# Redesigning a minibinder against an SKP1-like protein

The target is an SKP1-like protein from lamiids.

Target sequence: MASSTPKMVTLESSDKENFQVSEAAALECETIKHIIEDGCADASIPIPNVSSKILAKVIEYCNRHVEPGDDDLKTFHQEFLNVDQATLFDLILAANYLNIKSLLDLTCQTVADMIKEKSPEEVRKIFNITNDFTPEEEEEVRKENAWAFE

Starting design: SSFPPFQLLIILFVLIVASKSKKKIKRLFDAVLNFIENSGLGNDNKEVEEIKEALKKNNAKKLKEALLKLFEDNSPEAAKEFKEYLKRFKQ

Structure prediction before any mutation:
Amino acid sequence: MASSTPKMVTLESSDKENFQVSEAAALECETIKHIIEDGCADASIPIPNVSSKILAKVIEYCNRHVEPGDDDLKTFHQEFLNVDQATLFDLILAANYLNIKSLLDLTCQTVADMIKEKSPEEVRKIFNITNDFTPEEEEEVRKENAWAFE
Amino acid sequence: SSFPPFQLLIILFVLIVASKSKKKIKRLFDAVLNFIENSGLGNDNKEVEEIKEALKKNNAKKLKEALLKLFEDNSPEAAKEFKEYLKRFKQ
Repeated sequence: MASSTPKMVTLESSDKENFQVSEAAALECETIKHIIEDGCADASIPIPNVSSKILAKVIEYCNRHVEPGDDDLKTFHQEFLNVDQATLFDLILAANYLNIKSLLDLTCQTVADMIKEKSPEEVRKIFNITNDFTPEEEEEVRKENAWAFE
Repeated sequence: SSFPPFQLLIILFVLIVASKSKKKIKRLFDAVLNFIENSGLGNDNKEVEEIKEALKKNNAKKLKEALLKLFEDNSPEAAKEFKEYLKRFKQ
């Protein structure tokens, strides 16, 4: 840890939970970095597309990656990514939204590995936690998807 | 990677056409748009404008066509990978 008190920023999740984050960890997020550099980080920074559950995990990632030393980083990544597919889906979207290049690369590679070894039906099942289409809507989506692959 | 990861766009498209959730599909379309806007793919790129139009209309077929053009013009490797996924997901 630095010998001085770290400068902190406050992030507000989509469900209105506040998180105190060191400026160093916040700078891992290009989107937040620009706000800090513009001098606009004295008030809380709203993050409207990321839930508190997912924002906590993003902050965990950023905190680990601003610490000195590479010991246990591979183990950290393995445990960090040991999540269900819904959480992995939300993490890739959050990394994309916050423009955290290292996290995006990590989660994208994880998803790529998951779908590379799976049949098309298995991929469809993995990422369809809830089917919210009516039978008519499902048929229209099926027809549209067939055209997407023509 | 410090250059655009075309593989991310391929994965997002695969997830769009594989998903049976309207909520997830909308979030995935928003993710493609956000990536395009935040990446170095260029805001004056004709293929980028076609991608944005396809996303605005929620049209997966037009999105596929626009992505394929983008990949063919910028990365034959990404175009080849994309075509392999398209063949695997044909119904």

Every structure here is a computed model, and whether a mutation strengthens, weakens or preserves binding was likewise judged by computation, not measured.

## 1. I11V/K61E

It is the I11V/K61E mutant whose binding to the target is assessed first, and that binding is predicted to be stronger than that of the starting design. Both mutations carry forward. On the binder's first helix, V11 keeps all three of I11's neighbors, target residues C108, V111 and A112, with a smaller side chain. On the fourth helix, K61 lies against target W147, while E61 hardly reaches it. Nearby, binder Q7 gains contact with C108 and A112. The two mutations were made together, so neither can be credited alone, and the contacts don't settle which matters.

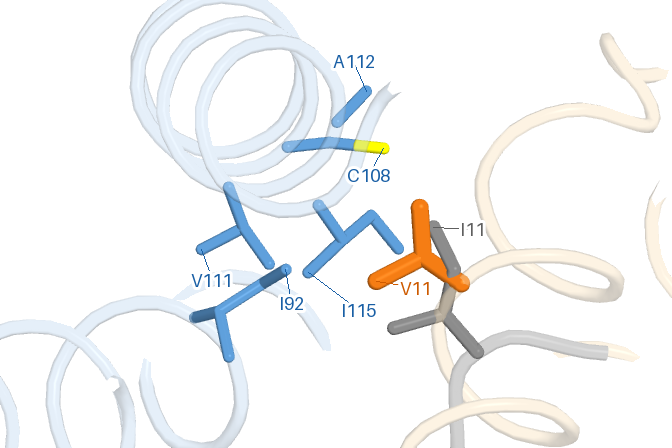
Close-up of I11V, with the old side chain gray, the new one orange, and target residues I92, C108, V111, A112 and I115 blue. Each close-up shows one of several predicted models, with close polar atoms joined by dashes; the text goes by what most predictions agree on, which may be fewer bonds.

## 2. A18L

Effect on affinity, A18L: predicted detrimental. The incumbent keeps A18, near the end of the first helix. There the alanine touches target V123, and its backbone hydrogen-bonds to R124. L18 keeps both interactions and adds contacts with P120 and R124, so on paper it gains. The contact list therefore doesn't explain the result. One plausible inference is size: the spot may be too tight for a leucine, whose extra bulk costs more than its added contacts return.

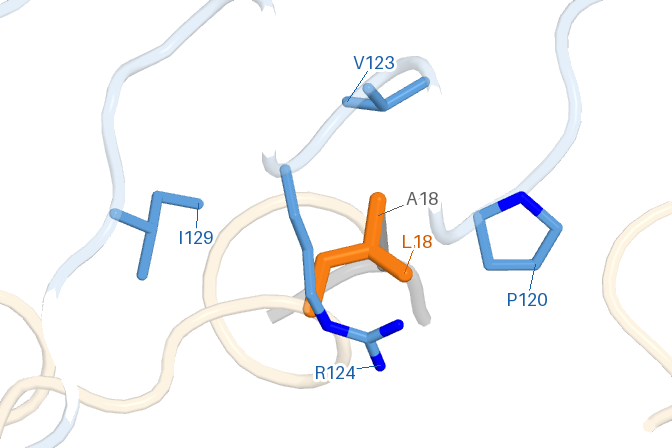
Close-up of A18L beside target residues P120, V123, R124 and I129.

## 3. L8N

As far as binding the target goes, L8N is predicted to be beneficial, and N8 joins the incumbent. Position 8 is early in the first helix, where L8 sits against target I92, L104 and C108. N8 gives up I92, keeps L104 and C108, and forms a hydrogen bond to D105. Next door, Q7 trades its contacts with C108 and A112 for a hydrogen bond to Q109. The likely reason is polarity: an asparagine can satisfy an aspartate that a leucine cannot.

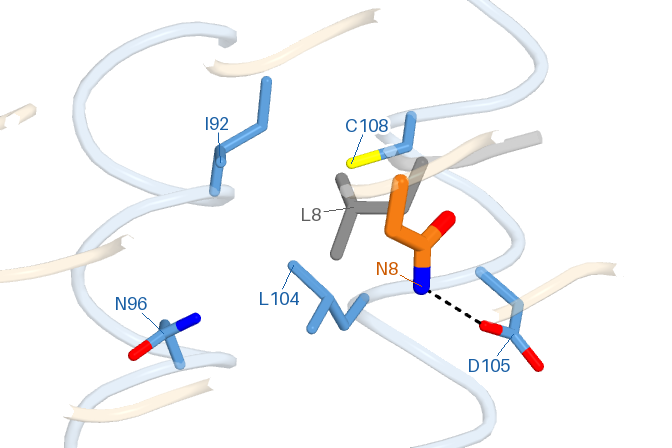
Close-up of L8N beside target residues I92, N96, L104, D105 and C108.

## 4. P4K

Engineered into the incumbent, the P4K mutation is predicted to preserve binding to the target, and the incumbent stays as it was. Position 4 is in the loop leading into the first helix, where P4 makes only marginal contact with target D105. K4 lies against D105 and adds a hydrogen bond to Q109. Those gains bring no predicted benefit. Perhaps a long, flexible lysine at the edge of the interface gives up as much in freedom as it earns in contact.

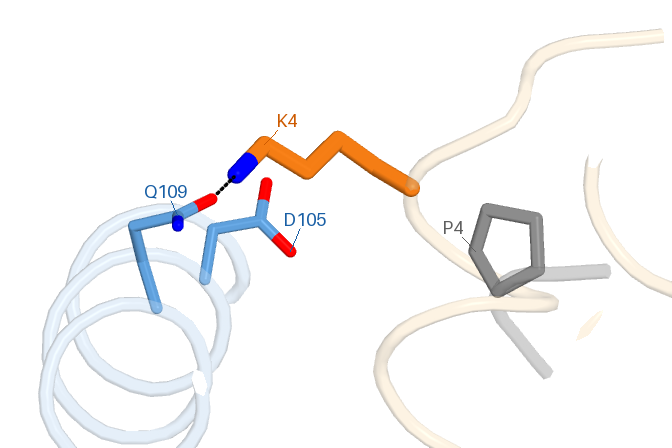
Close-up of P4K beside target residues D105 and Q109.

## 5. R27W

It is the R27W mutant whose binding to the target is assessed here, and that binding is predicted to be far weaker than that of the incumbent, which keeps R27. This residue is on the second helix, where the arginine forms a salt bridge with target D90 and rests on L93. W27 retains L93 but has no charge to offer D90. Farther away, K20 loses its contacts with N128, and R88 its hydrogen bond to the backbone of I115. The lost charge pairing is the simplest explanation.

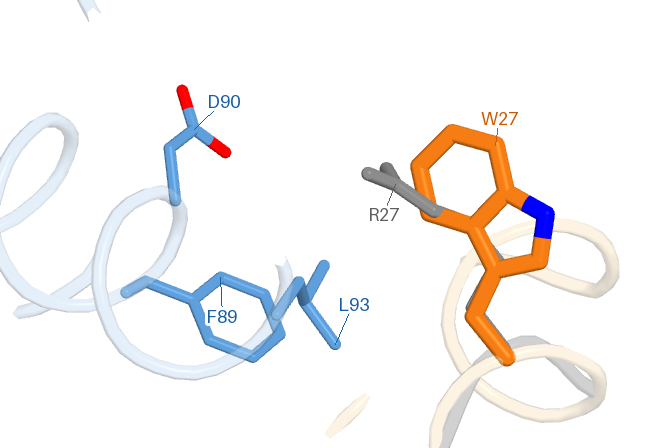
Close-up of R27W beside target residues F89, D90 and L93.

## 6. V17M

Effect on affinity, V17M: none expected. The incumbent keeps V17. This residue is near the end of the first helix, where the valine lies against target W147, and M17 does the same. Both side chains are nonpolar, so swapping one for the other leaves the character of the contact intact, which fits the flat prediction. The longer methionine finds no additional partner.

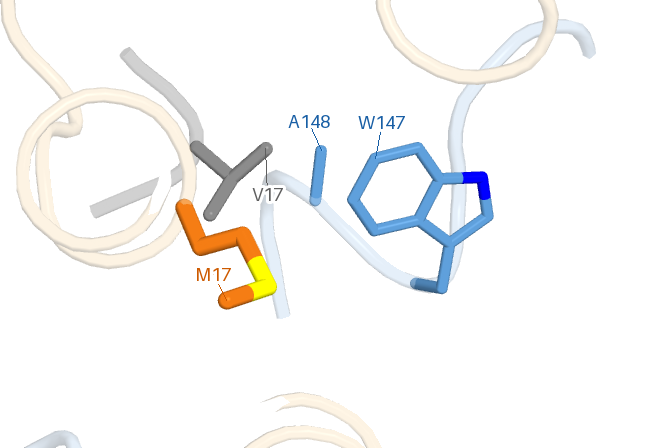
Close-up of V17M beside target residues W147 and A148.

## 7. L15T/N38Q

As far as binding the target goes, L15T/N38Q is predicted to be strongly detrimental, and neither mutation is kept. On the first helix, L15 sits against target F127; T15 touches F89 instead. On the second helix, N38 contacts N99, and Q38 keeps that contact while adding a hydrogen bond. The whole binder also shifts in the model, and V11 loses A112 while V14 loses I115. Trading a greasy leucine for a smaller, more polar threonine is the likelier culprit, but the pair was never separated.

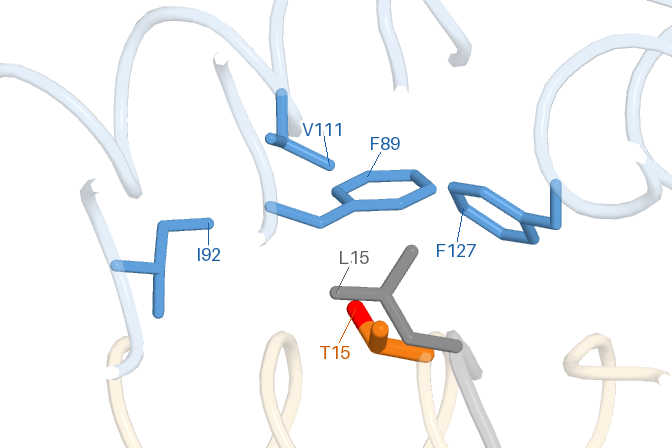
Close-up of L15T beside target residues F89, I92, V111 and F127.

## 8. K24E

Engineered into the incumbent, the K24E mutation is predicted to loosen binding to the target, so K24 stays. On the second helix, K24 lies along target F89, and E24 still does. The differences appear elsewhere: K20 leaves N128 and moves against R124, a residue of like charge, and F89 of the binder loses V123. The direct contact doesn't explain the result. The reversed charge may be what hurts, since target D90 is close to this stretch of helix.

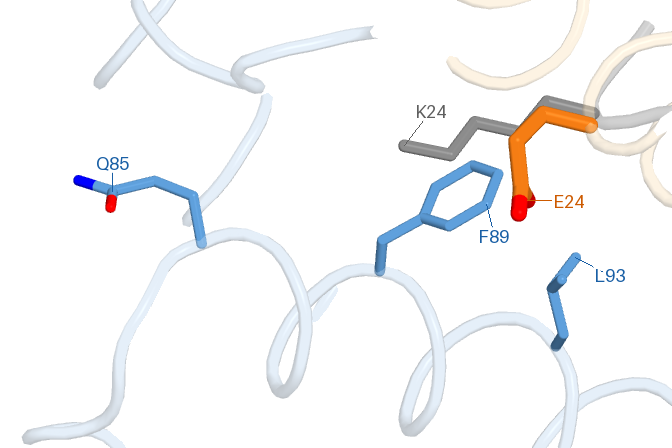
Close-up of K24E beside target residues Q85, F89 and L93.

## 9. N8D

It is the N8D mutant whose binding to the target is assessed here, and that binding is predicted to be on par with that of the incumbent, which keeps N8. The asparagine hydrogen-bonds to target D105 and touches L104 and C108. D8 keeps those two neighbors but loses the hydrogen bond, leaving two negative charges close together. That should be unfavorable, yet no penalty is predicted, and the contacts don't say why.

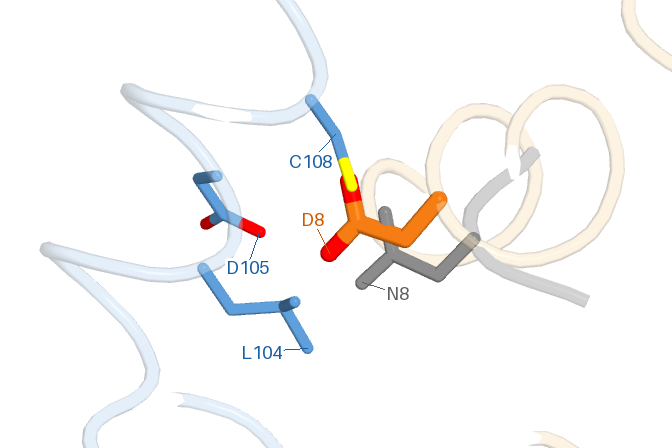
Close-up of N8D beside target residues L104, D105 and C108.

## 10. N38Y

Effect on affinity, N38Y: none expected. The incumbent keeps N38. The asparagine, late in the second helix, rests against target N99, and so does Y38. With the tyrosine in place, binder N34 picks up a hydrogen bond to N99, while R88 loses its bond to the backbone of I115. The larger aromatic ring finds no new target residue to cover, which may be why its size earns nothing.

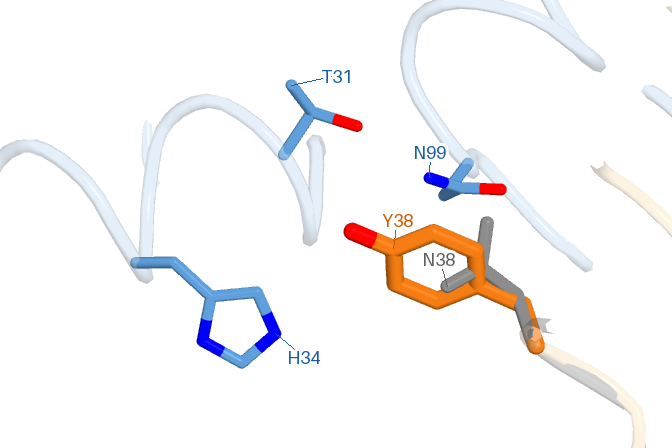
Close-up of N38Y beside target residues T31, H34 and N99.

## 11. V11L

As far as binding the target goes, V11L is predicted to be strongly detrimental, and V11 stays in the incumbent. The valine touches target C108, V111 and A112; L11 keeps the first two and loses A112. Around it, Q7 drops its hydrogen bond to Q109, and Y85 loses contact with I115. Both residues are nonpolar, so size and shape are the probable issue: leucine seems a poor fit where valine is accommodated.

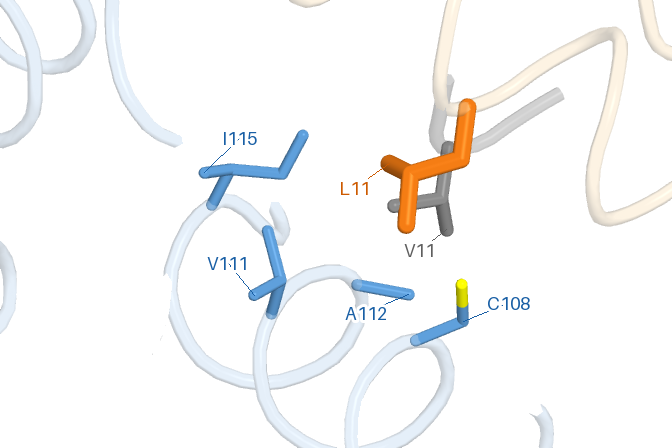
Close-up of V11L beside target residues C108, V111, A112 and I115.

## 12. R27F

Engineered into the incumbent, the R27F mutation is predicted to loosen binding to the target, and R27 is retained. F27 still rests on target L93 but, like W27, cannot pair with D90. This time K24 forms a salt bridge with D90 and touches I129, while L28 gains L93. That stand-in charge may be why the predicted loss is smaller than the tryptophan's, though it doesn't restore what the arginine provides.

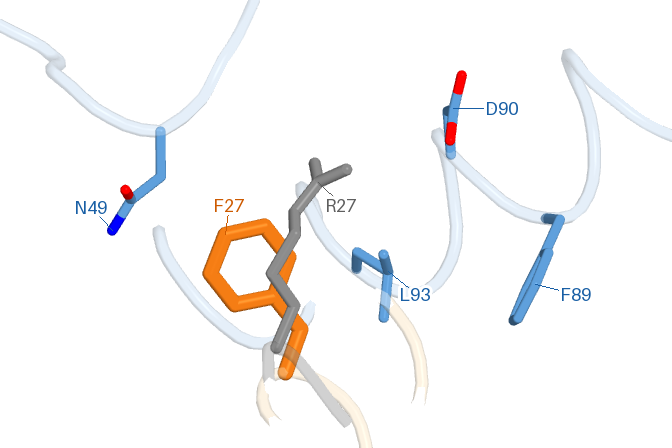
Close-up of R27F beside target residues N49, F89, D90 and L93.

## 13. N38M

It is the N38M mutant whose binding to the target is assessed here, and that binding is predicted to be on par with that of the incumbent, which keeps N38. M38 touches target N99, just as the asparagine and tyrosine do. With a single polar neighbor in reach, a nonpolar side chain probably has little to gain here.

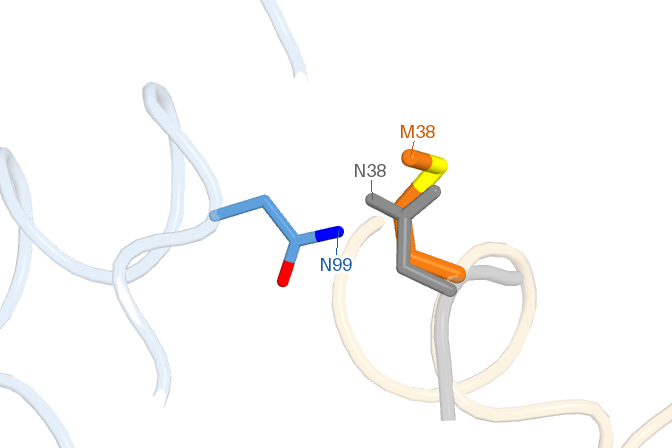
Close-up of N38M beside target residue N99.

## 14. S19F

Effect on affinity, S19F: predicted beneficial. F19 enters the incumbent. Position 19 is in the loop between the first two helices, where S19 only grazes target N128. F19 instead reaches F89, F127 and I129. Nearby, L15 gains V111 and A18 gains P120, while K20 gives up N128 and R88 its bond to the backbone of I115. The natural inference is that a large aromatic side chain buries itself among nonpolar residues that the small, polar serine left uncovered.

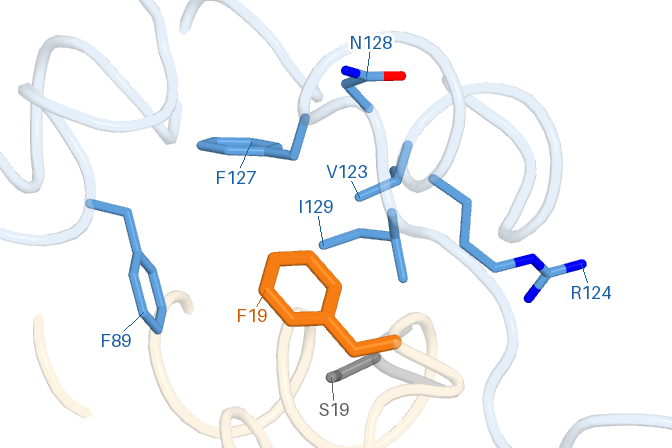
Close-up of S19F beside target residues F89, V123, R124, F127, N128 and I129.

## 15. K20T

As far as binding the target goes, K20T is predicted to be strongly detrimental, and K20 stays. In the same loop, K20 forms a salt bridge with target E138, contacts R124, N131 and F133, and shares a backbone hydrogen bond with D132. T20 makes only faint contact in this region, and K22 also loses its contact with D132. Threonine is short and uncharged, so the loss of the pairing with E138 probably weighs most, despite the relief of removing a positive charge from beside R124.

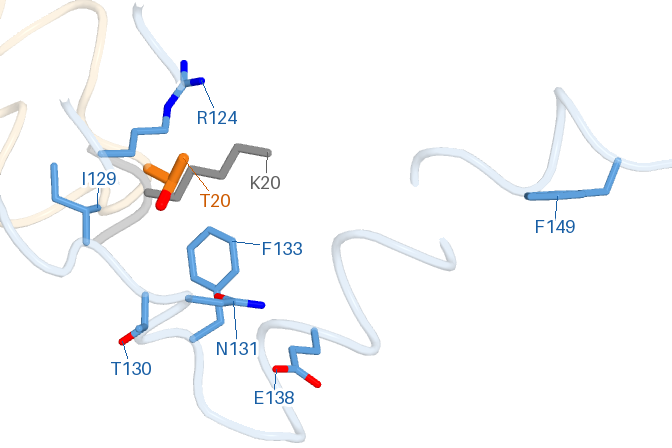
Close-up of K20T beside target residues R124, I129, T130, N131, F133, E138 and F149.

The overall best is therefore the S19F mutant, which carries I11V, K61E, L8N and S19F and is predicted to bind far more strongly than the starting design.

Final design: SSFPPFQNLIVLFVLIVAFKSKKKIKRLFDAVLNFIENSGLGNDNKEVEEIKEALKKNNAEKLKEALLKLFEDNSPEAAKEFKEYLKRFKQ

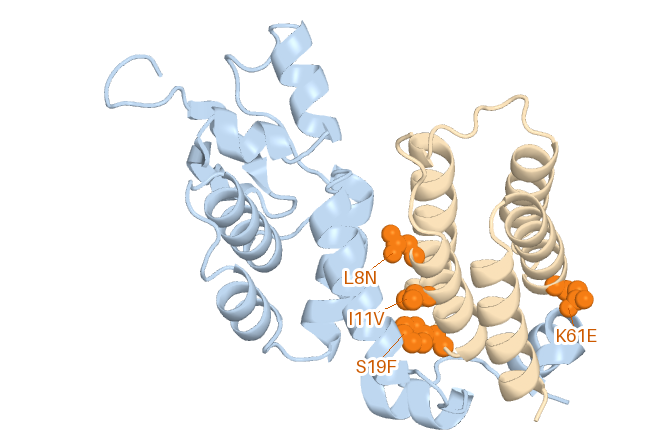
The whole final complex, with the target pale blue, the binder pale orange, and side chains that differ from the start shown as orange spheres.

## What this target wants from a binder

The predictions favor a first helix that is nonpolar but closely fitted. Position 11 suits valine over leucine against C108, V111 and A112; valine's edge over isoleucine is unproven, because it arrived with K61E. Position 18 favors a small alanine. Position 15 probably needs its leucine, though the threonine was tested only alongside N38Q. Position 8 favors a polar side chain beside D105, with asparagine and aspartate predicted equal.

In the loop, an aromatic at 19 is favored to cover F89, F127 and I129, and a lysine at 20 to pair with E138. On the second helix, R27 should keep its charge for D90, since neither aromatic replaces it, and K24 should not become acidic. K22, which pairs with E137 in the final model, was never varied, but looks worth keeping.

Positions 4, 17 and 38 tolerate the single changes tried, so they offer freedom more than affinity. What to avoid is extra bulk at 11 and 18, and the loss of positive charge at 20, 24 and 27. Added contacts alone are a poor guide: A18L gains several and is still predicted to bind less well.